Side-chain swaps in a minibinder for a plant ubiquitin-like protein

The target is a ubiquitin-like domain-containing protein from Pentapetalae, possibly a single domain of it: MAKLKVAGAWVGVLEVELDNWTVPMLRAEVARRSNLGTESINLISAGKVLRDDDGSQKLSQLGLKNNSKVLSSRVAVDEGKSLKAKFLAEEERIARLARLNGLGAEAASLPSSQQGVLGD

The starting design is a helical minibinder of 77 residues: SSEEGLEPEERRFRRALRGFIRFAARKGMLSPEDTRELQAYSRSAESPYDLFYVIKITLGLKSDDEFFRLLREYMEQ

Structure prediction before any mutation:
Amino acid sequence: MAKLKVAGAWVGVLEVELDNWTVPMLRAEVARRSNLGTESINLISAGKVLRDDDGSQKLSQLGLKNNSKVLSSRVAVDEGKSLKAKFLAEEERIARLARLNGLGAEAASLPSSQQGVLGD
Amino acid sequence: SSEEGLEPEERRFRRALRGFIRFAARKGMLSPEDTRELQAYSRSAESPYDLFYVIKITLGLKSDDEFFRLLREYMEQ
Repeated sequence: MAKLKVAGAWVGVLEVELDNWTVPMLRAEVARRSNLGTESINLISAGKVLRDDDGSQKLSQLGLKNNSKVLSSRVAVDEGKSLKAKFLAEEERIARLARLNGLGAEAASLPSSQQGVLGD
Repeated sequence: SSEEGLEPEERRFRRALRGFIRFAARKGMLSPEDTRELQAYSRSAESPYDLFYVIKITLGLKSDDEFFRLLREYMEQ
């Protein structure tokens, strides 16, 4: 038995058999503990998505060891729209500030007839 | 290949998150190991939203708004 330190959608320690468990088994256990569907979870370890749909490899063959960290990230369907909107709002804020600072710094002496056209 | 499925603003978001990883590393917020792992994940992640949450988890941040405050700091550089 080895311990996996899980963070994200569920936080805790799982006791697993690294030589007998597969990614589908690990995903199912995390899904059960987080009360999420298995299709709603990404598992990440060492910067790589643990994806082994066939269950053809054991966790030890994928490089997991005792005390390995596993991140469980919920697939961000609805949260993605909110995150996108917040990012766009930040971009717009920064662009607006840059335009205001540019106008102040340049003294706005140029004619407005050369308006910006979105280029290729 | 997964990059081709993203809208332009999603590609910009991913680019900003990748830059933020370097910024956080320079600020000492990430260990060298976590930095390498996040950078590796950022190349394989299909969704900037998934990348956002993996970074949030790695940094131990409590809310999306806390993360956006830090991201703003980077973006204002």

The target's site has two parts. Strands and loops present K5, A7 to A9, I44 to G47 and K69 to R74, while a helix presents nonpolar L83, F87, L88 and I94 among charged K84, K86, E90, E91 and R93. All structures and binding effects here are computed, not measured. Each round modifies the incumbent, the best design so far, and swaps always name binder residues.

What does E76L do in helix 4? Predicted affinity holds steady. The glutamate forms a salt bridge with the target's R93, whereas leucine rests against the target's I94. One contact may compensate for the other, and the starting design remains the incumbent.

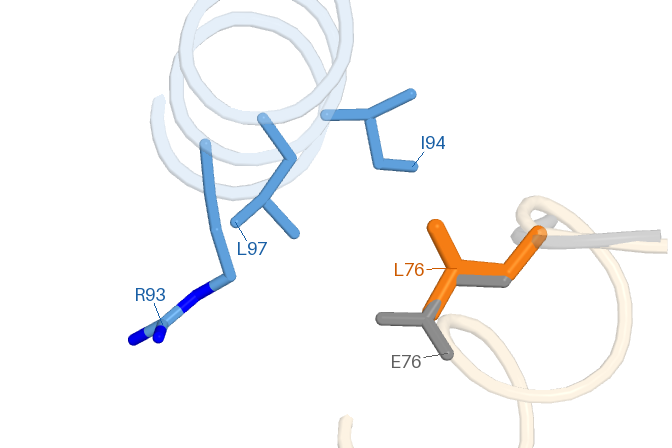
E76L near the target's R93, I94 and L97, with the old side chain gray, the new one orange and target residues blue. In every panel, a dashed line is a polar contact in that particular model; only those that persist from model to model count as bonds in the text.

How does A40R fare in helix 2? It is predicted to be helpful, and is carried forward. Alanine only grazes the target's G47. Arginine lies along the target's G47 and K48 and hydrogen-bonds to the backbone of A46. Its length and hydrogen-bond donors probably suit this loop's exposed backbone.

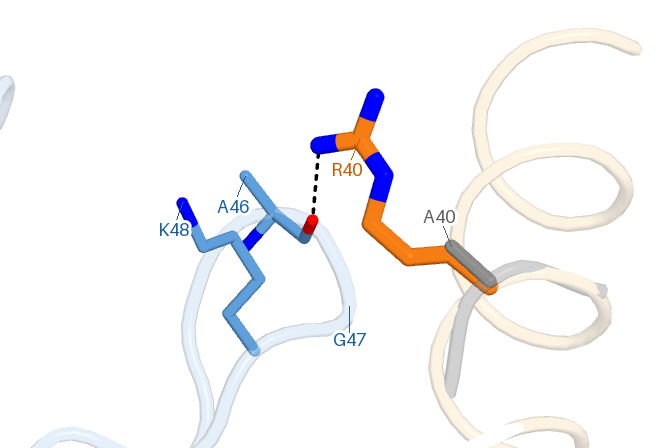
A40R beside the target's A46, G47 and K48.

What follows from I57D with T58V, both in helix 3? Predicted affinity rises, and both swaps join the incumbent. Isoleucine lies against the target's A7, G8 and S73; aspartate meets G8, A9 and S73 and hydrogen-bonds to the backbone of R74. Valine settles onto the target's L71, which threonine scarcely reaches. Nearby, the binder's E33 gains a salt bridge with the target's K5, though the binder's R40 leaves K48. An acceptor facing backbone and a nonpolar group facing leucine both make sense, but their effects cannot be separated.

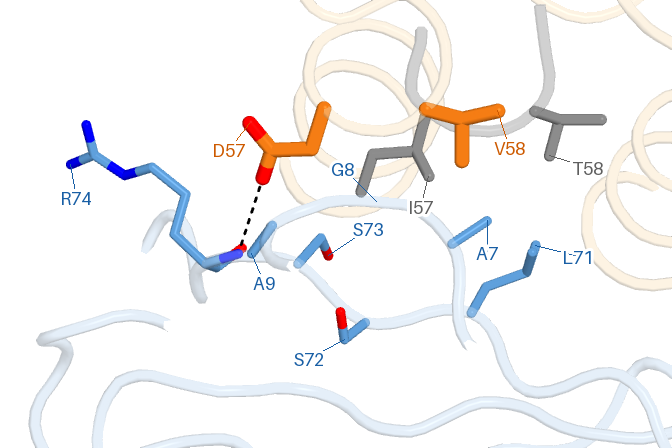
I57D and T58V with the target's A7 to A9 and L71 to R74.

And R12L in helix 1, together with V58I? This design is less likely to bind, by the model, and is dropped. Leucine keeps arginine's contact with the target's F87 but cannot pair with E91. Isoleucine adds the target's A7 and G8 to valine's contact with L71, while the binder's E9 loses the target's K84. Lost charge pairing or crowding at position 58 could be responsible.

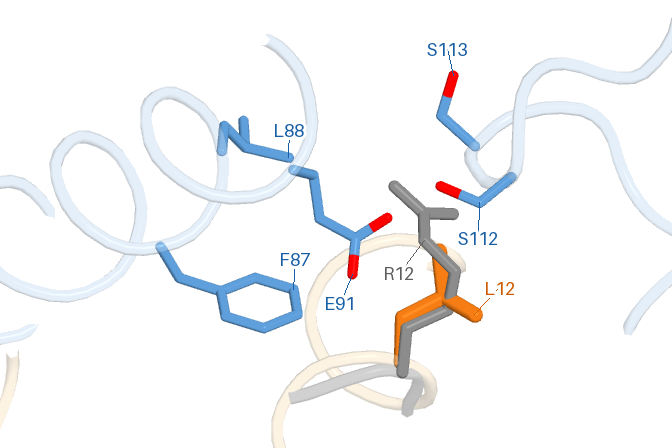
R12L near the target's F87, L88 and E91.

What happens with E33N and E37L in helix 2? Predicted affinity falls sharply, so neither is kept. Asparagine gives up the salt bridge with the target's K5 and hardly reaches K69. Leucine still touches the target's K69 and L71, but cannot make glutamate's hydrogen bonds to the backbone of A46 and G47. The binder's D57 also loses its bond to the target's R74. Removing these polar anchors may loosen the whole strand-facing side.

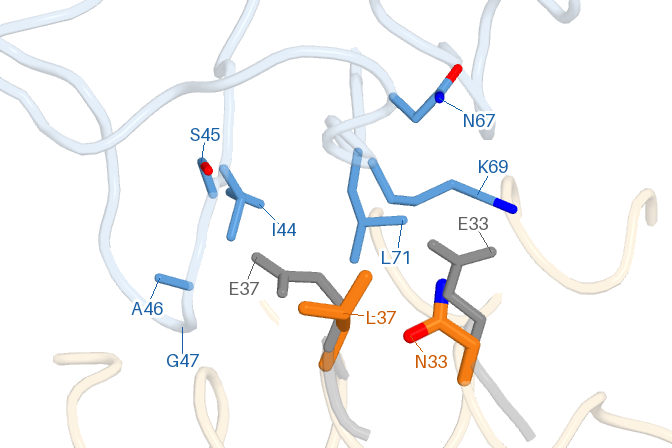
E33N and E37L with the target's I44 to G47, K69 and L71.

How does the model treat E9V in helix 1? The swap is predicted to be harmless, and the incumbent stands. Valine forfeits the salt bridge with the target's K84, but still touches K84 and L88 and adds F87. Nonpolar contact seems an adequate substitute here.

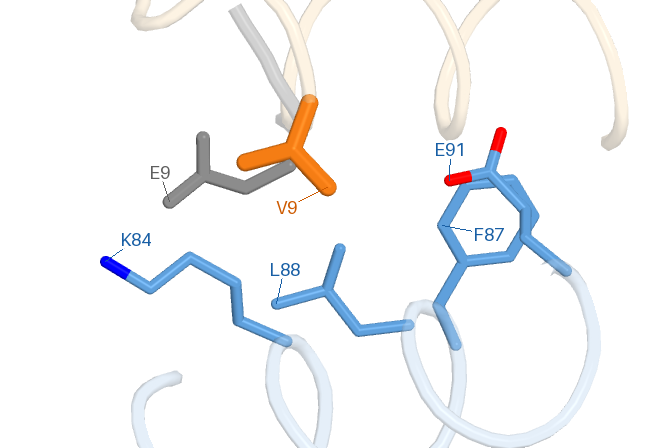
E9V beside the target's K84, F87 and L88.

What if E9V comes with A16V, further along that helix? Again predicted affinity is about unchanged, and neither is adopted. Position 9 makes the same trade as before, and valine at 16 contacts the target's F87 just as alanine does. The added bulk apparently fits but finds no new partner.

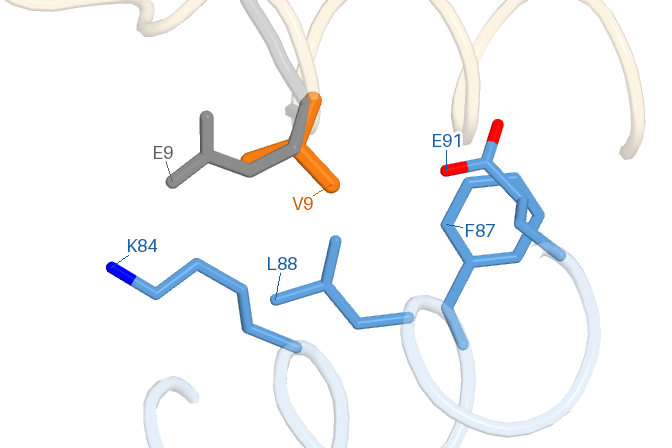
E9V, from the paired swap, near the target's K84, F87 and L88.

What comes of L38K in helix 2 with E76N? The pair is predicted to be very harmful and is discarded. Leucine sits on the target's L71, whereas lysine finds no lasting partner, and the binder's E33 and D34 lose their bridges to the target's K5 and K69. Asparagine gives up the target's R93 and just brushes I94. Since E76L loses R93 harmlessly, the likelier cause is a positive charge replacing a nonpolar contact near target lysines, though L38K is never tested alone.

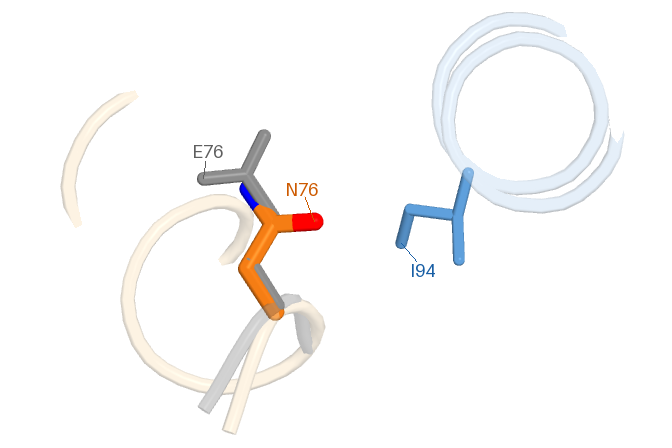
E76N near the target's I94, with the old binder laid onto the new pose.

What about E37T, paired with L71I in the binder's helix 4? The design becomes much less likely to bind, by the model, and the incumbent stays. Threonine retains contact with the target's K69 and L71 but loses the backbone bonds to A46 and G47, probably being too short. The binder's L71 only skims the target's F87, and isoleucine makes no stable contact. Position 37 is the more obvious suspect, although isoleucine could disturb the binder's own packing.

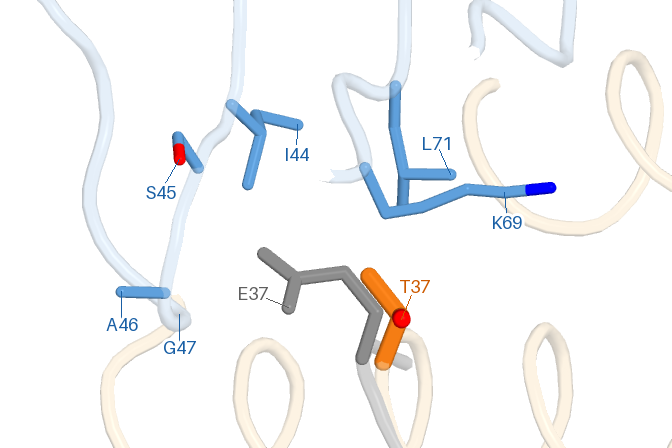
E37T with the target's I44 to G47, K69 and L71.

Where does R72N in helix 4 leave the design? Predicted affinity stays level, and the swap is not retained. Arginine pairs with the target's E90 but also sits near the like-charged R93. Asparagine hydrogen-bonds to E90 and touches the target's I94, so a lost attraction may be offset by relieved repulsion.

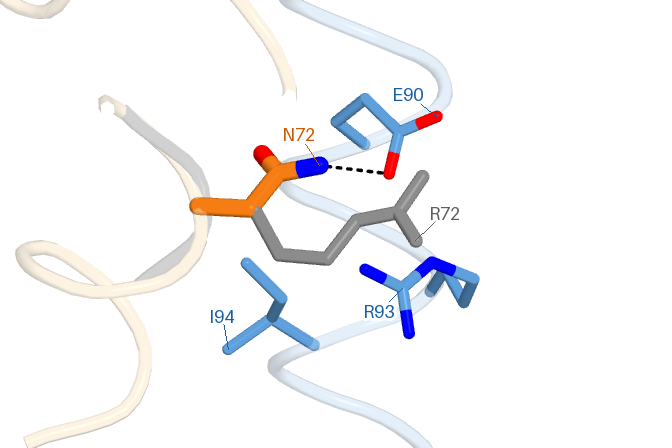
R72N among the target's E90, R93 and I94.

What is the effect of D34R in helix 2? There is a steep fall in predicted affinity, and aspartate stays. It forms a salt bridge with the target's K69, whereas arginine merely grazes A7. The binder's E33, E37 and L38 also lose contacts, with the target's K5, A46 and L71 respectively. This lone swap suggests that a bulky positive group beside K69 unsettles the surrounding patch.

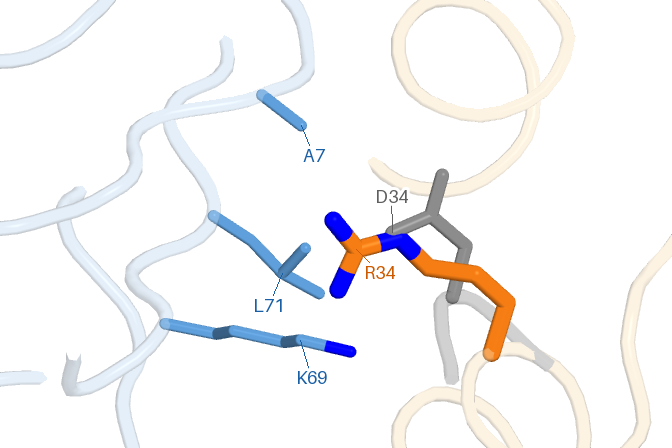
D34R near the target's A7, K69 and L71.

How do F68L and L71H fare together in helix 4? They are predicted to be harmful and are set aside. Leucine at 68 keeps the target's L83 and K86 but loses F87. Histidine, replacing a marginal contact, meets the target's F87, E90 and E91 and hydrogen-bonds to E91, while helix 1 rearranges its contacts around the target's K84. The new contacts may not make up for a lost aromatic pairing or a polar ring among nonpolar neighbors.

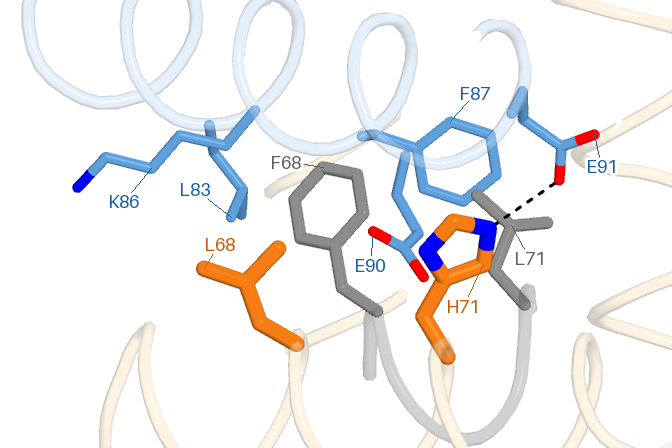
F68L and L71H against the target's L83, K86, F87, E90 and E91.

What does E37W do alongside Y49M in helix 3? Predicted affinity falls a long way, and both are rejected. Methionine touches the same target residues as tyrosine: G80, L83 and K84. Tryptophan lies on the target's I44, A46 and G47 without glutamate's backbone bonds, and the binder's E33 loses the target's K5 and K69. Every replacement of E37 tried comes with a large loss, which implicates that position, although each has a companion swap.

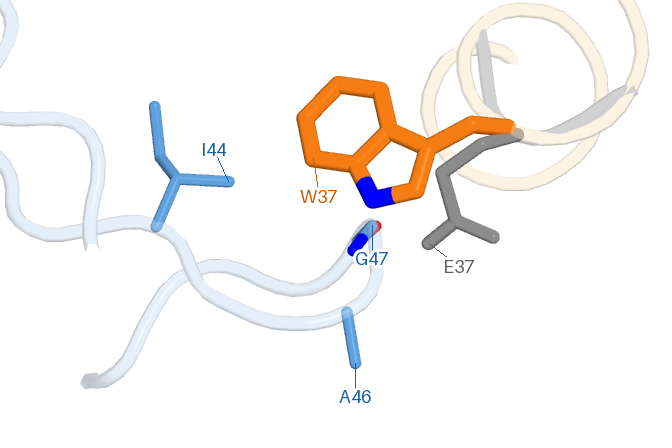
E37W by the target's I44, A46 and G47, with the old binder laid onto the new pose.

What results from Y41E in helix 2? The model makes this design far less likely to bind, so tyrosine stays. Its ring covers the target's I44 and G47. Glutamate hydrogen-bonds to the backbone of A46 and G47 instead, and the binder's D57 loses the target's S73 and R74. New hydrogen bonds apparently cannot replace nonpolar cover on I44.

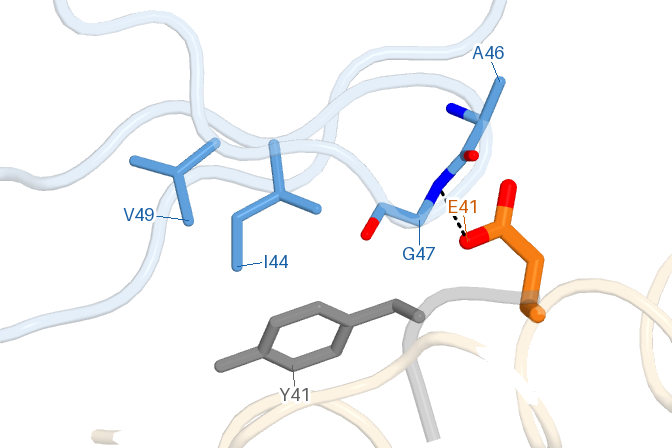
Y41E with the target's I44, A46, G47 and V49.

And Y53R with K56F, in helix 3? The pair is predicted to be helpful and becomes part of the incumbent. Tyrosine touches the target's R74, A76, E79 and L83 and hydrogen-bonds to E79. Arginine forms a salt bridge with E79 and a backbone hydrogen bond with the target's S73, despite lying against the like-charged R74. Lysine at 56 has no consistent partner, and phenylalanine only brushes R74. The new bridge is a plausible cause, but removing lysine's charge or stabilizing the binder could also contribute.

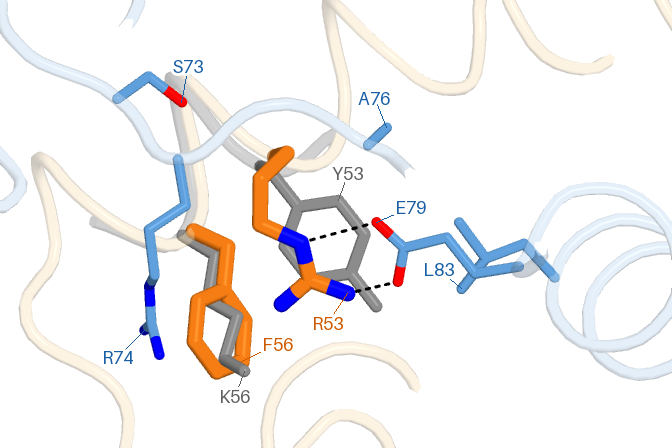
Y53R and K56F near the target's S73, R74, A76, E79 and L83.

How does E33M fare in helix 2? It is predicted to be harmless, without displacing the incumbent. Methionine loses the salt bridge but lies along the target's K5 and K69, presumably on their hydrocarbon stems. Charge thus seems optional at 33, adding to the suspicion that E37L drives the earlier loss with E33N.

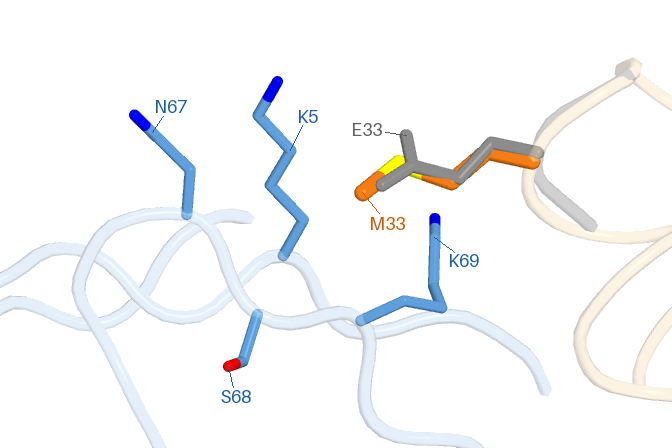
E33M beside the target's K5 and K69.

What happens when R40K accompanies F52D in helix 3? Predicted affinity falls, and neither is kept. Lysine touches the target's A46 as arginine does. Phenylalanine rests on the target's L83, whereas aspartate barely reaches G80 and L83; the binder's E9 and S44 also lose their bonds to the target's K84 and G47. A charge on a nonpolar patch is the likelier problem, though neither swap is isolated.

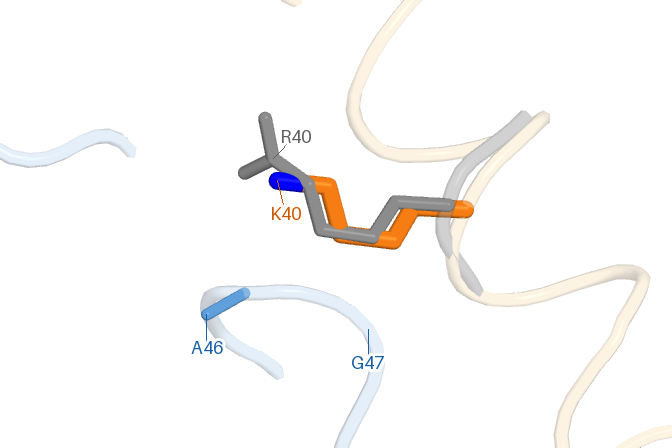
R40K next to the target's A46 and G47.

The best design carries A40R, Y53R, K56F, I57D and T58V. By the model, it is far more likely to bind than the start, and its interface is confidently predicted: SSEEGLEPEERRFRRALRGFIRFAARKGMLSPEDTRELQRYSRSAESPYDLFRVIFDVLGLKSDDEFFRLLREYMEQ

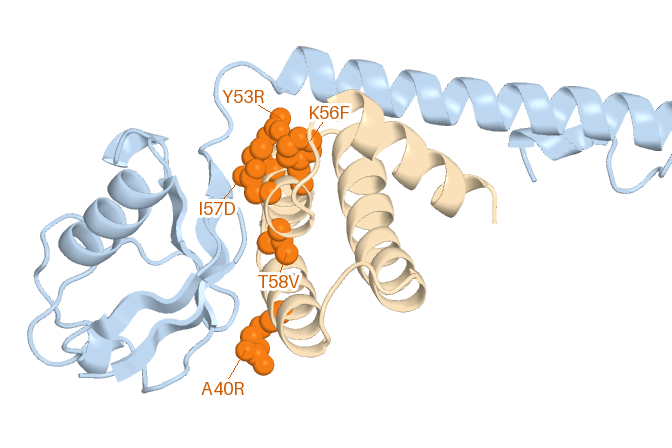
The final complex, with the target pale blue, the binder pale orange and side chains that differ from the start as orange spheres.

On the target's strands and loops, the predictions favor polar anchors beside nonpolar cover. Single swaps support a binder with D34 at the target's K69, Y41 over I44 and R40 at the A46 loop. Paired swaps suggest E37 for that loop's backbone, nonpolar L38 and V58 on the target's L71, D57 at S73 and R74, and R53 facing E79.

On the target's helix, the predictions favor keeping the binder's aromatic F52 and F68 over L83 and F87, and R12 opposite E91, again on paired evidence. Binder positions 9, 33, 72 and 76 tolerate uncharged replacements that keep touching the target. The changes to avoid, by the model, are a positive charge near the target's K69, charged groups replacing nonpolar contacts with I44, L71 or L83, and loss of the glutamate at binder position 37.